# Nanobody substitutions against a DUF1330 domain-containing protein

Target, a DUF1330 domain-containing protein from Gammaproteobacteria: MEQKTPAYFIFNVTIHDYEAIKPYQEKVSSTYKPYGGKALVLTNNFETIEGNPLQGHLVILQFEDIQQAHAWHGSKAYQEILPYREKASTTNAWLVEGIFTK

Starting nanobody (VHH): EVQLLESGGGEVQPGGSLRLSCAASGFTFSQQYMHWYRQAPGKQREWVSTISNNGYTSYASSVKGRFTISRDNAKNTLYLQMSSLRAEDTAVYYCAKEGVDRSKFEMEFYWGQGTLVTVKP

Predicted structure:
Amino acid sequence: MEQKTPAYFIFNVTIHDYEAIKPYQEKVSSTYKPYGGKALVLTNNFETIEGNPLQGHLVILQFEDIQQAHAWHGSKAYQEILPYREKASTTNAWLVEGIFTK
Amino acid sequence: EVQLLESGGGEVQPGGSLRLSCAASGFTFSQQYMHWYRQAPGKQREWVSTISNNGYTSYASSVKGRFTISRDNAKNTLYLQMSSLRAEDTAVYYCAKEGVDRSKFEMEFYWGQGTLVTVKP
């Protein structure tokens, strides 16, 4: 029996140049969908429940497993557009495994 | 329903100044990144400036040092102070906020109707 642990790419993006980021924003979904990537969260609007406000944009992408997440991130299609985000923003990105799902 | 209403456009001489305003409603203004974009005749809409919910600002290189974005969260109003205006600044100026297209799961913008700024040759 094969068990799959989902993986999540989490991005917190502060965009400095909204013109320069456009090519990334227009193409990024086409880069992760072939690897089974799904956008679960896309927002810059936060309700602070406790602690300091979250800033910037939050993006959460779900993948079937961590191998697919790595395959996407290292893919030619994604790597070709990554410089647009790097030039236009300051970003933190994390990859984590989730809990096994049925 | 998101509503964005720009005002303050008009004609000016080169080197002149204008202050644009955008009255916002239908969302929690203080929590939103707000933007100015512009569209010159025959050209695509281009980014001008952004102000974050915390007041952090950024500018297109073509306007940096000449334009100042600001916000008044108590009045739900976004501003663009334009100075040292040039002929190439002639455009319809749009107030914008970000949202999400839930059917495509992609970011999208909500736009006002725009206000015309004309800088005479």
């Amino acid at each position: 029996m094969e068990q799959k642990t989902p993986a999540y790419f989490i991005f917190n993006v502060t965009i400095h140049d909204y013109e320069a980021i456009k090519p990334y924003q227009e193409k990024v979904s086409s880069t992760y969908k072939p690897y089974g990537g799904k956008a679960l969260v896309l927002t810059n609007n936060f309700e602070t429940i406790e602690g300091n406000p979250l800033q910037g944009h939050l993006v959460i992408l779900q993948f079937e497993d961590i191998q697919q997440a790595h395959a996407w991130h290292g893919s030619k299609a994604y790597q070709e557009i990554l410089p647009y985000r790097e030039k236009a923003s300051t970003t933190n990105a994390w990859l984590v495994e989730g809990i096994f799902t049925k | 329903e998101v509503q964005l209403l720009e005002s303050g456009g008009g004609e000016v001489q080169p080197g002149g100044s204008l202050r644009l305003s955008c009255a916002a409603s239908g969302f929690t203004f203080s929590q939103q990144y707000m933007h100015w974009y512009r569209q010159a005749p025959g050209k695509q809409r281009e980014w001008v400036s952004t102000i974050s919910n915390n007041g952090y600002t950024s500018y297109a290189s073509s306007v940096k040092g000449r334009f100042t974005i600001s916000r008044d969260n108590a009045k739900n109003t976004l501003y663009l102070q334009m100075s040292s205006l040039r002929a190439e600044d002639t455009a319809v100026y749009y107030c914008a906020k970000e949202g999400v297209d839930r059917s495509k799961f992609e970011m999208e913008f909500y736009w006002g109707q725009g206000t015309l700024v004309t800088v005479k040759p």

The site spans target loops (His16 to Tyr18, Asn44, Asn45, Gln55, Gly56), helical residues including Glu19, Ser29 and Lys33, and strand residues including Lys38, Ala39, Leu42 and His57. Numbering runs sequentially along each chain, without an antibody scheme.

All structures and binding effects here are computed, not measured. Each variant is one binder substitution in the template, the best design so far.

## Glu98 to Ile

Glu98, in CDR3, hydrogen-bonds to target Asn44 and His57. Logged Ile here. Predicted affinity: much worsened. The binder cannot be placed reliably, plausibly because Ile offers these polar partners no hydrogen bonds.

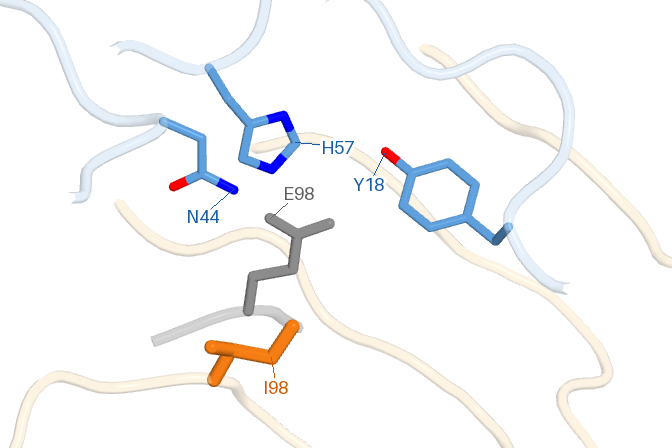
Glu98 to Ile near target Tyr18, Asn44 and His57, with the old side chain gray, the new orange and target residues blue. In every panel, a dashed line is a polar contact in that particular model; the text goes by what most predictions agree on, which may be fewer bonds.

## Ser58 to Tyr

Ser58, in CDR2, only grazes target His16. The outcome of Tyr is a predicted gain in binding. Its ring lies against that histidine, probably adding buried surface, although binder Tyr33 loses contact with target His57. This variant becomes the template.

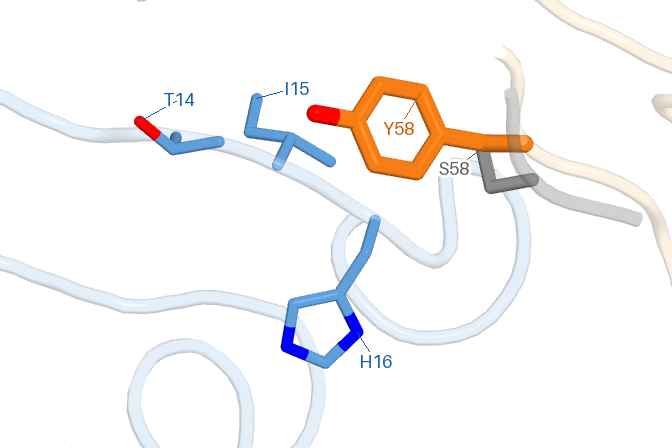
Ser58 to Tyr near target Thr14, Ile15 and His16.

## Glu98 to Asp

In this template, Glu98 hydrogen-bonds to target Tyr18, Asn44 and His57. For the Asp variant, predicted affinity falls. Its placement is uncertain. Asp keeps the charge but is one methylene shorter, suggesting that reach matters.

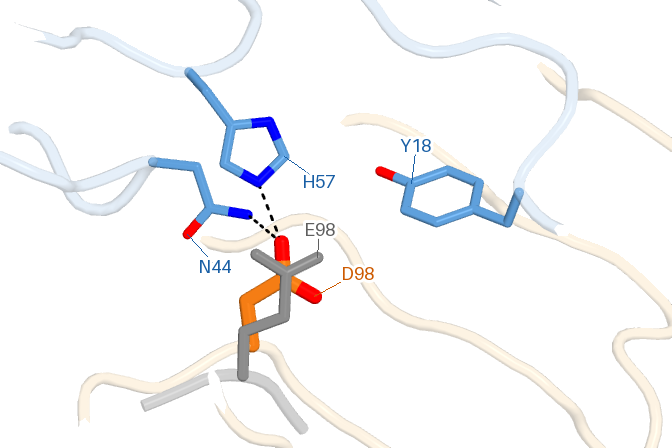
Glu98 to Asp near target Tyr18, Asn44 and His57.

## Glu98 to Phe

Besides hydrogen bonding, Glu98 rests against target His57. Logged Phe here. Modelled affinity: much worsened. No dependable binding mode emerges. An aromatic ring apparently cannot replace the carboxylate, even among aromatic neighbours.

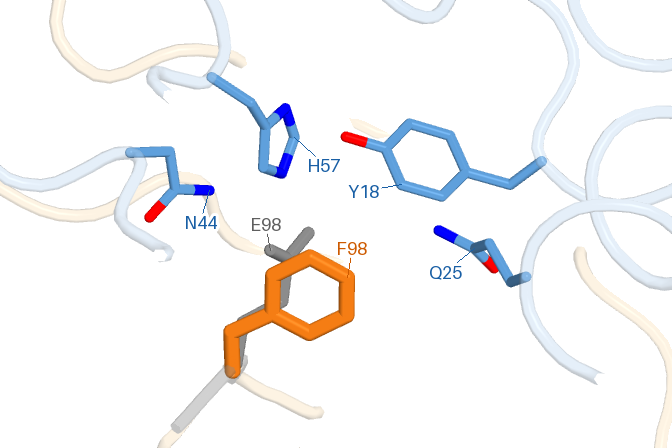
Glu98 to Phe, overlaid on the template pose, near target Tyr18, Gln25, Asn44 and His57.

## Glu98 to Arg

Glu98 offers hydrogen-bond acceptors to target Tyr18, Asn44 and His57. The outcome of Arg is a large predicted loss of binding. The complex is poorly defined. Arg is longer, positive and a donor, so polarity alone seems insufficient.

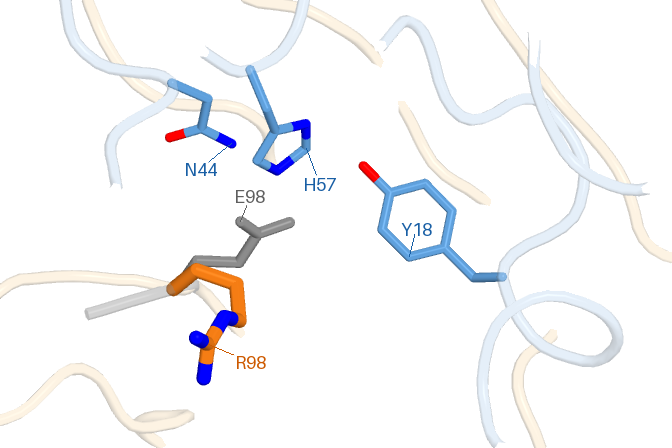
Glu98 to Arg, overlaid on the template pose, near target Tyr18, Asn44 and His57.

## Thr50 to Phe

Thr50, in CDR2, sits against target Tyr18. For the Phe variant, expected affinity falls sharply. No reliable placement results. Binder His35 and Trp47 already flank that tyrosine, probably leaving no room for another ring.

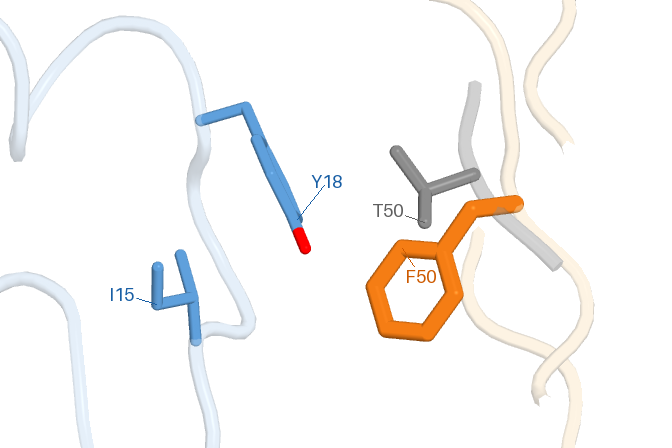
Thr50 to Phe near target Ile15 and Tyr18.

## Tyr33 to Arg

Tyr33, in CDR1, lies against target Asn44 and hydrogen-bonds to the target Gly56 backbone. Logged Arg here. Predicted affinity: much worsened. The binder's position is unresolved; a flexible cation may be a poor replacement for the ring.

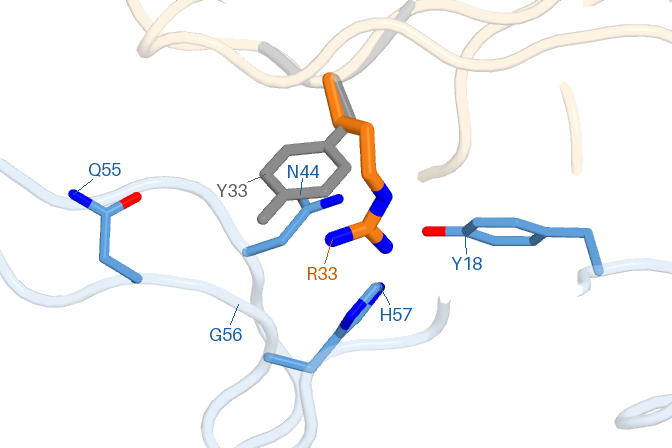
Tyr33 to Arg, overlaid on the template pose, near target Asn44, Gly56 and His57.

## Tyr33 to Gln

Tyr33 bridges target Asn44 and Gly56. The outcome of Gln is a computed loss of binding. Gln33 hydrogen-bonds to target Tyr18, and binder Gln32 to target Asn45, but bonds from binder Trp47 to target Glu19 and binder Glu106 to target Ser29 disappear. The new polar contacts apparently cannot offset losing these and the ring.

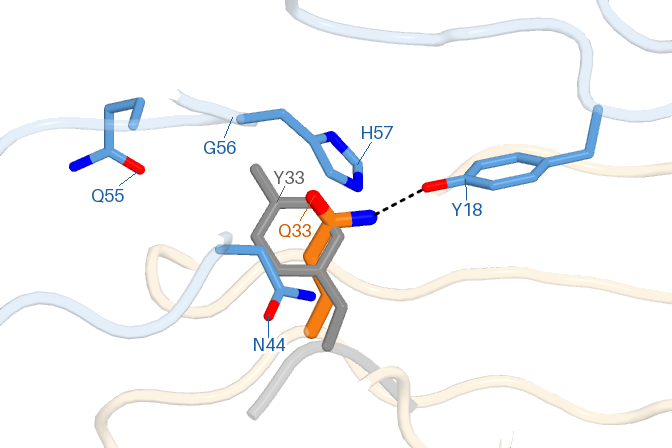
Tyr33 to Gln near target Tyr18, Asn44 and Gly56.

## Thr50 to Ala

Thr50 contacts target Tyr18. For the Ala variant, predicted affinity falls. Ala keeps that contact and binder Tyr56 meets target Gln55, but binder Glu98 loses its packing with target His57 and binder Glu106 its bond to target Ser29. The smaller residue may let the interface shift.

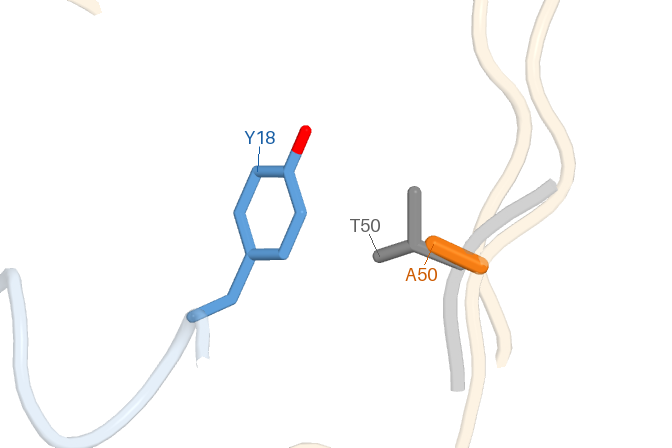
Thr50 to Ala beside target Tyr18.

## Glu98 to Leu

Glu98 links target Tyr18, Asn44 and His57. Logged Leu here. Computed affinity: much worsened. No trustworthy arrangement is found. Leu has comparable bulk, which points to the missing carboxylate as the cause.

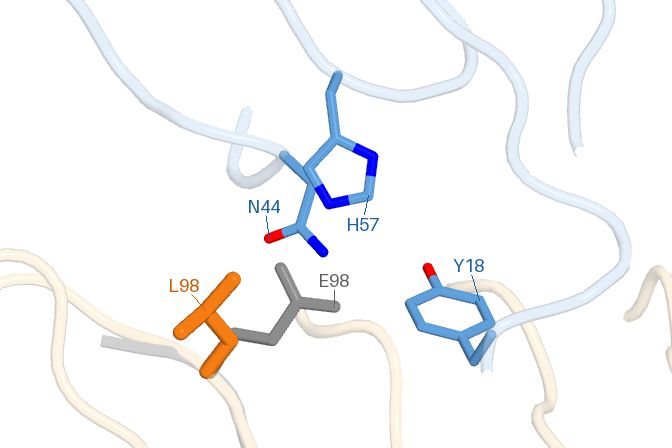
Glu98 to Leu, overlaid on the template pose, near target Tyr18, Asn44 and His57.

## Tyr33 to Phe

Tyr33 touches target Asn44 and bonds to the target Gly56 backbone. The outcome of Phe is a predicted loss of binding. The ring contacts both residues without the hydrogen bond, and binder Trp47 loses its backbone bond to target Glu19. The hydroxyl probably helps seat the binder.

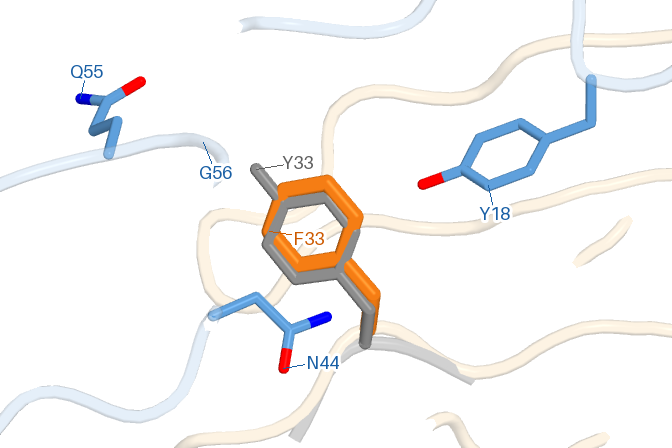
Tyr33 to Phe near target Tyr18, Asn44, Gln55 and Gly56.

## Phe105 to Ser

Phe105, in CDR3, brushes target Ala39 and Leu42. For the Ser variant, modelled affinity stays about level. Ser has marginal contact with both and with target Tyr32, suggesting that the ring contributes little. The template keeps Phe.

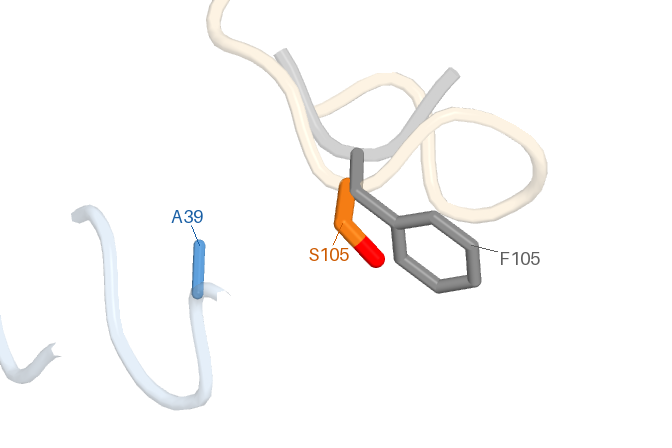
Phe105 to Ser beside target Ala39.

## Phe105 to Arg

Phe105 makes only glancing contact with target Ala39 and Leu42. Logged Arg here. Predicted affinity: much improved. Arg lies along target Lys38 and Ala39 and hydrogen-bonds to the latter's backbone, which seemingly outweighs the lysine's nearby positive charge. Binder Tyr33 regains target His57 but loses its bond to target Gly56, while binder Glu98 keeps only hydrogen bonding to that histidine. This variant becomes the template.

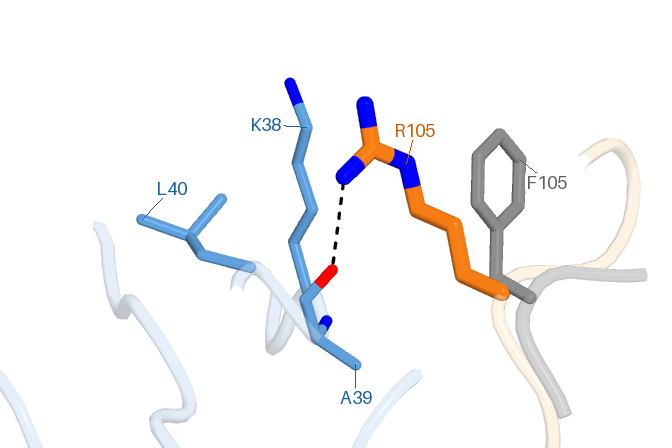
Phe105 to Arg near target Lys38, Ala39 and Leu40.

## Gln31 to Thr

Gln31, in CDR1, touches and hydrogen-bonds to target Asn45. The outcome of Thr is no real change in predicted binding. The contact survives without the bond, and binder Glu98 again rests against target His57. The bond appears dispensable or compensated. The template keeps Gln.

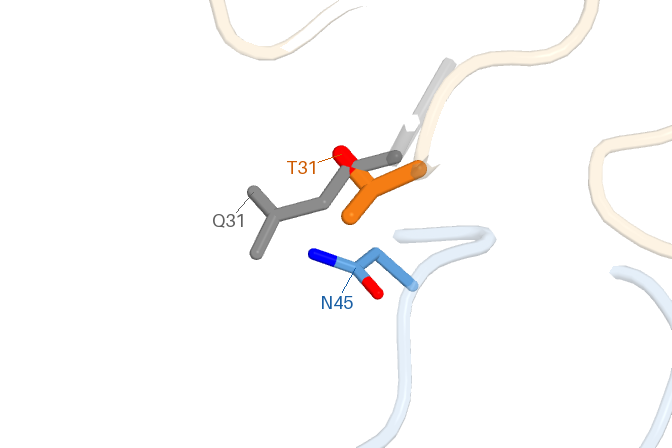
Gln31 to Thr beside target Asn45.

## Glu106 to Val

Glu106, in CDR3, contacts and hydrogen-bonds to target Ser29 and forms a salt bridge with target Lys33. For the Val variant, expected affinity falls. Val merely skims target Ser29 and Leu42, so the lost polar pairing is the likely cause. Binder Glu98 also loses its bond to target Tyr18, and binder Tyr33 trades target His57 for the Gly56 backbone.

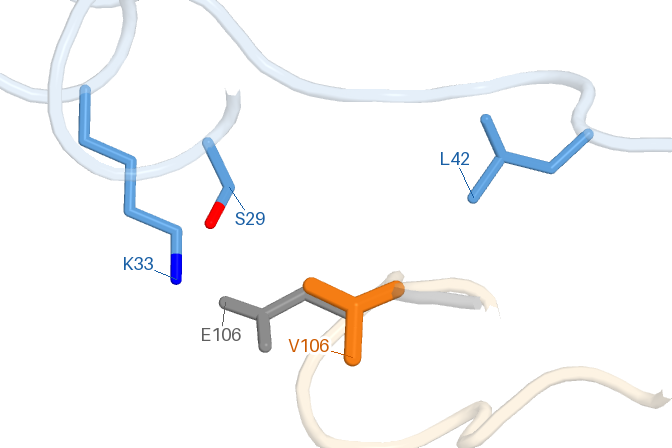
Glu106 to Val near target Ser29, Lys33 and Leu42.

## Val100 to Leu

Val100, in CDR3, nestles against target Leu42. Logged Leu here. Modelled affinity: much worsened. That contact persists, but binder Arg105 leaves target Lys38, and binder Tyr33 trades target His57 for the Gly56 backbone. Extra bulk may displace CDR3, though the contacts do not explain so large a loss.

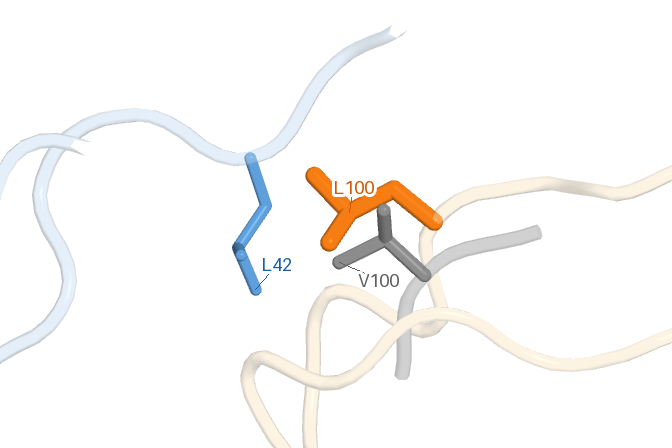
Val100 to Leu beside target Leu42.

## Arg105 to Leu

Arg105 runs along target Lys38 and bonds to the target Ala39 backbone. The outcome of Leu is a computed loss of binding. Leu scarcely reaches target Tyr32, Ala39 and Leu42, and binder Glu98 loses its bond to target Tyr18. Like Phe and Ser, Leu lacks the long hydrogen-bond donor that seems useful here.

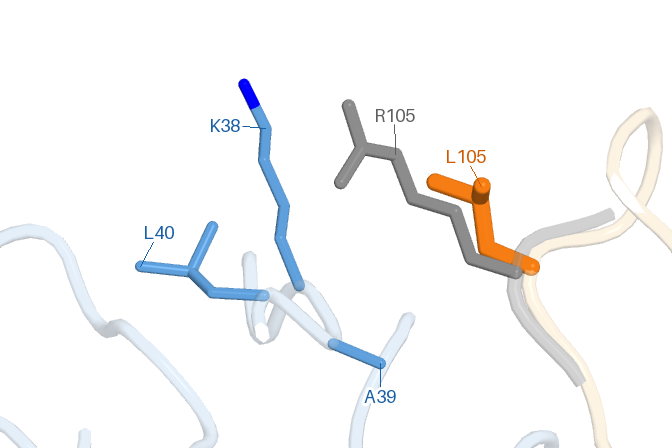
Arg105 to Leu near target Lys38, Ala39 and Leu40.

## Tyr33 to Asp

Tyr33 now rests against target Asn44 and His57. For the Asp variant, predicted affinity falls steeply. The binding geometry is uncertain. Asp removes the ring's surface and may repel binder Glu98, which shares those partners.

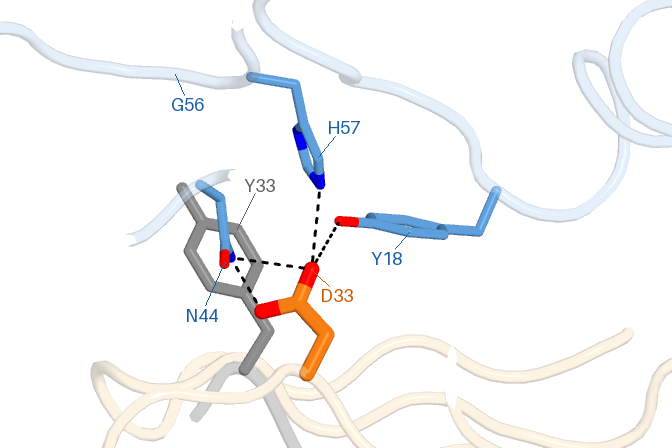
Tyr33 to Asp near target Tyr18, Asn44, Gly56 and His57.

## Glu106 to Gln

Glu106 pairs with target Ser29 and Lys33. Logged Gln here. Predicted affinity: worsened. Gln keeps the serine hydrogen bond but loses the packing there and the salt bridge, and binder Arg45 loses its backbone bond to target Lys22. Together with Val, this suggests that the charge matters.

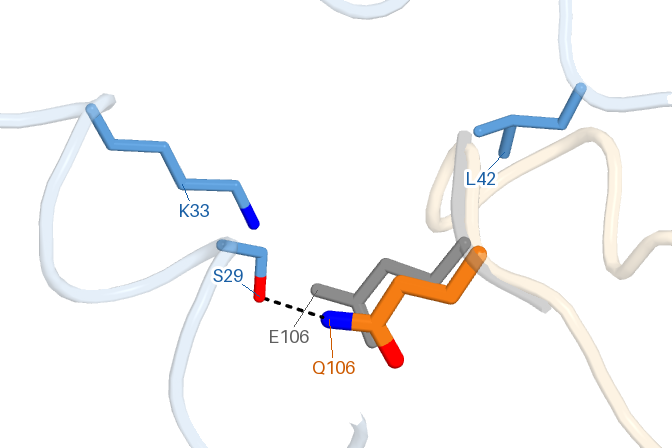
Glu106 to Gln near target Ser29, Lys33 and Leu42.

## The resulting design

The best design carries Ser58 to Tyr and Phe105 to Arg. Its predicted binding is far better than the start's, with moderate confidence in the modelled interface.

Final sequence: EVQLLESGGGEVQPGGSLRLSCAASGFTFSQQYMHWYRQAPGKQREWVSTISNNGYTYYASSVKGRFTISRDNAKNTLYLQMSSLRAEDTAVYYCAKEGVDRSKREMEFYWGQGTLVTVKP

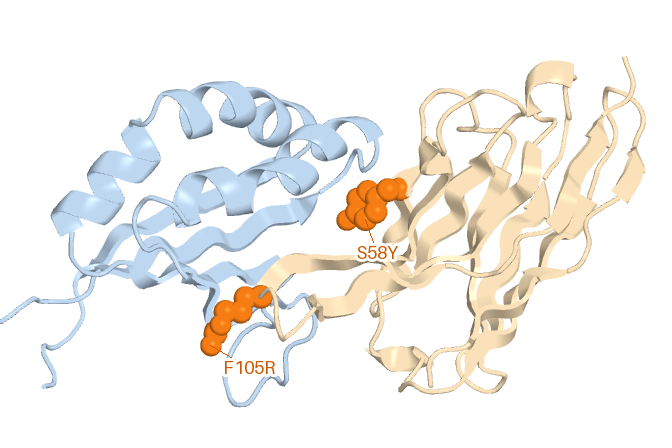
The final complex, target pale blue and binder pale orange, with binder Tyr58 and Arg105 as orange spheres.

## What this target wants from a binder

The predictions favor a core of binder Glu98, with the reach and acceptors for target Tyr18, Asn44 and His57, and binder Tyr33 against the latter two. Every replacement tried at either position lowers predicted binding, even the conservative Asp98 and Phe33.

They also favor modest side chains where the fit seems close: binder Thr50 beside target Tyr18, and binder Val100 against target Leu42. Around these, the preferred binder residues are an aromatic Tyr58 on target His16, a long Arg105 donating to the target Ala39 backbone, and an acidic Glu106 facing target Ser29 and Lys33. Binder position 31 tolerates Gln or Thr.

On the binder, the predictions argue against hydrophobic or positive residues at 98, charge at 33, extra bulk at 50 or 100, trimming 50 to Ala, and neutralizing 106.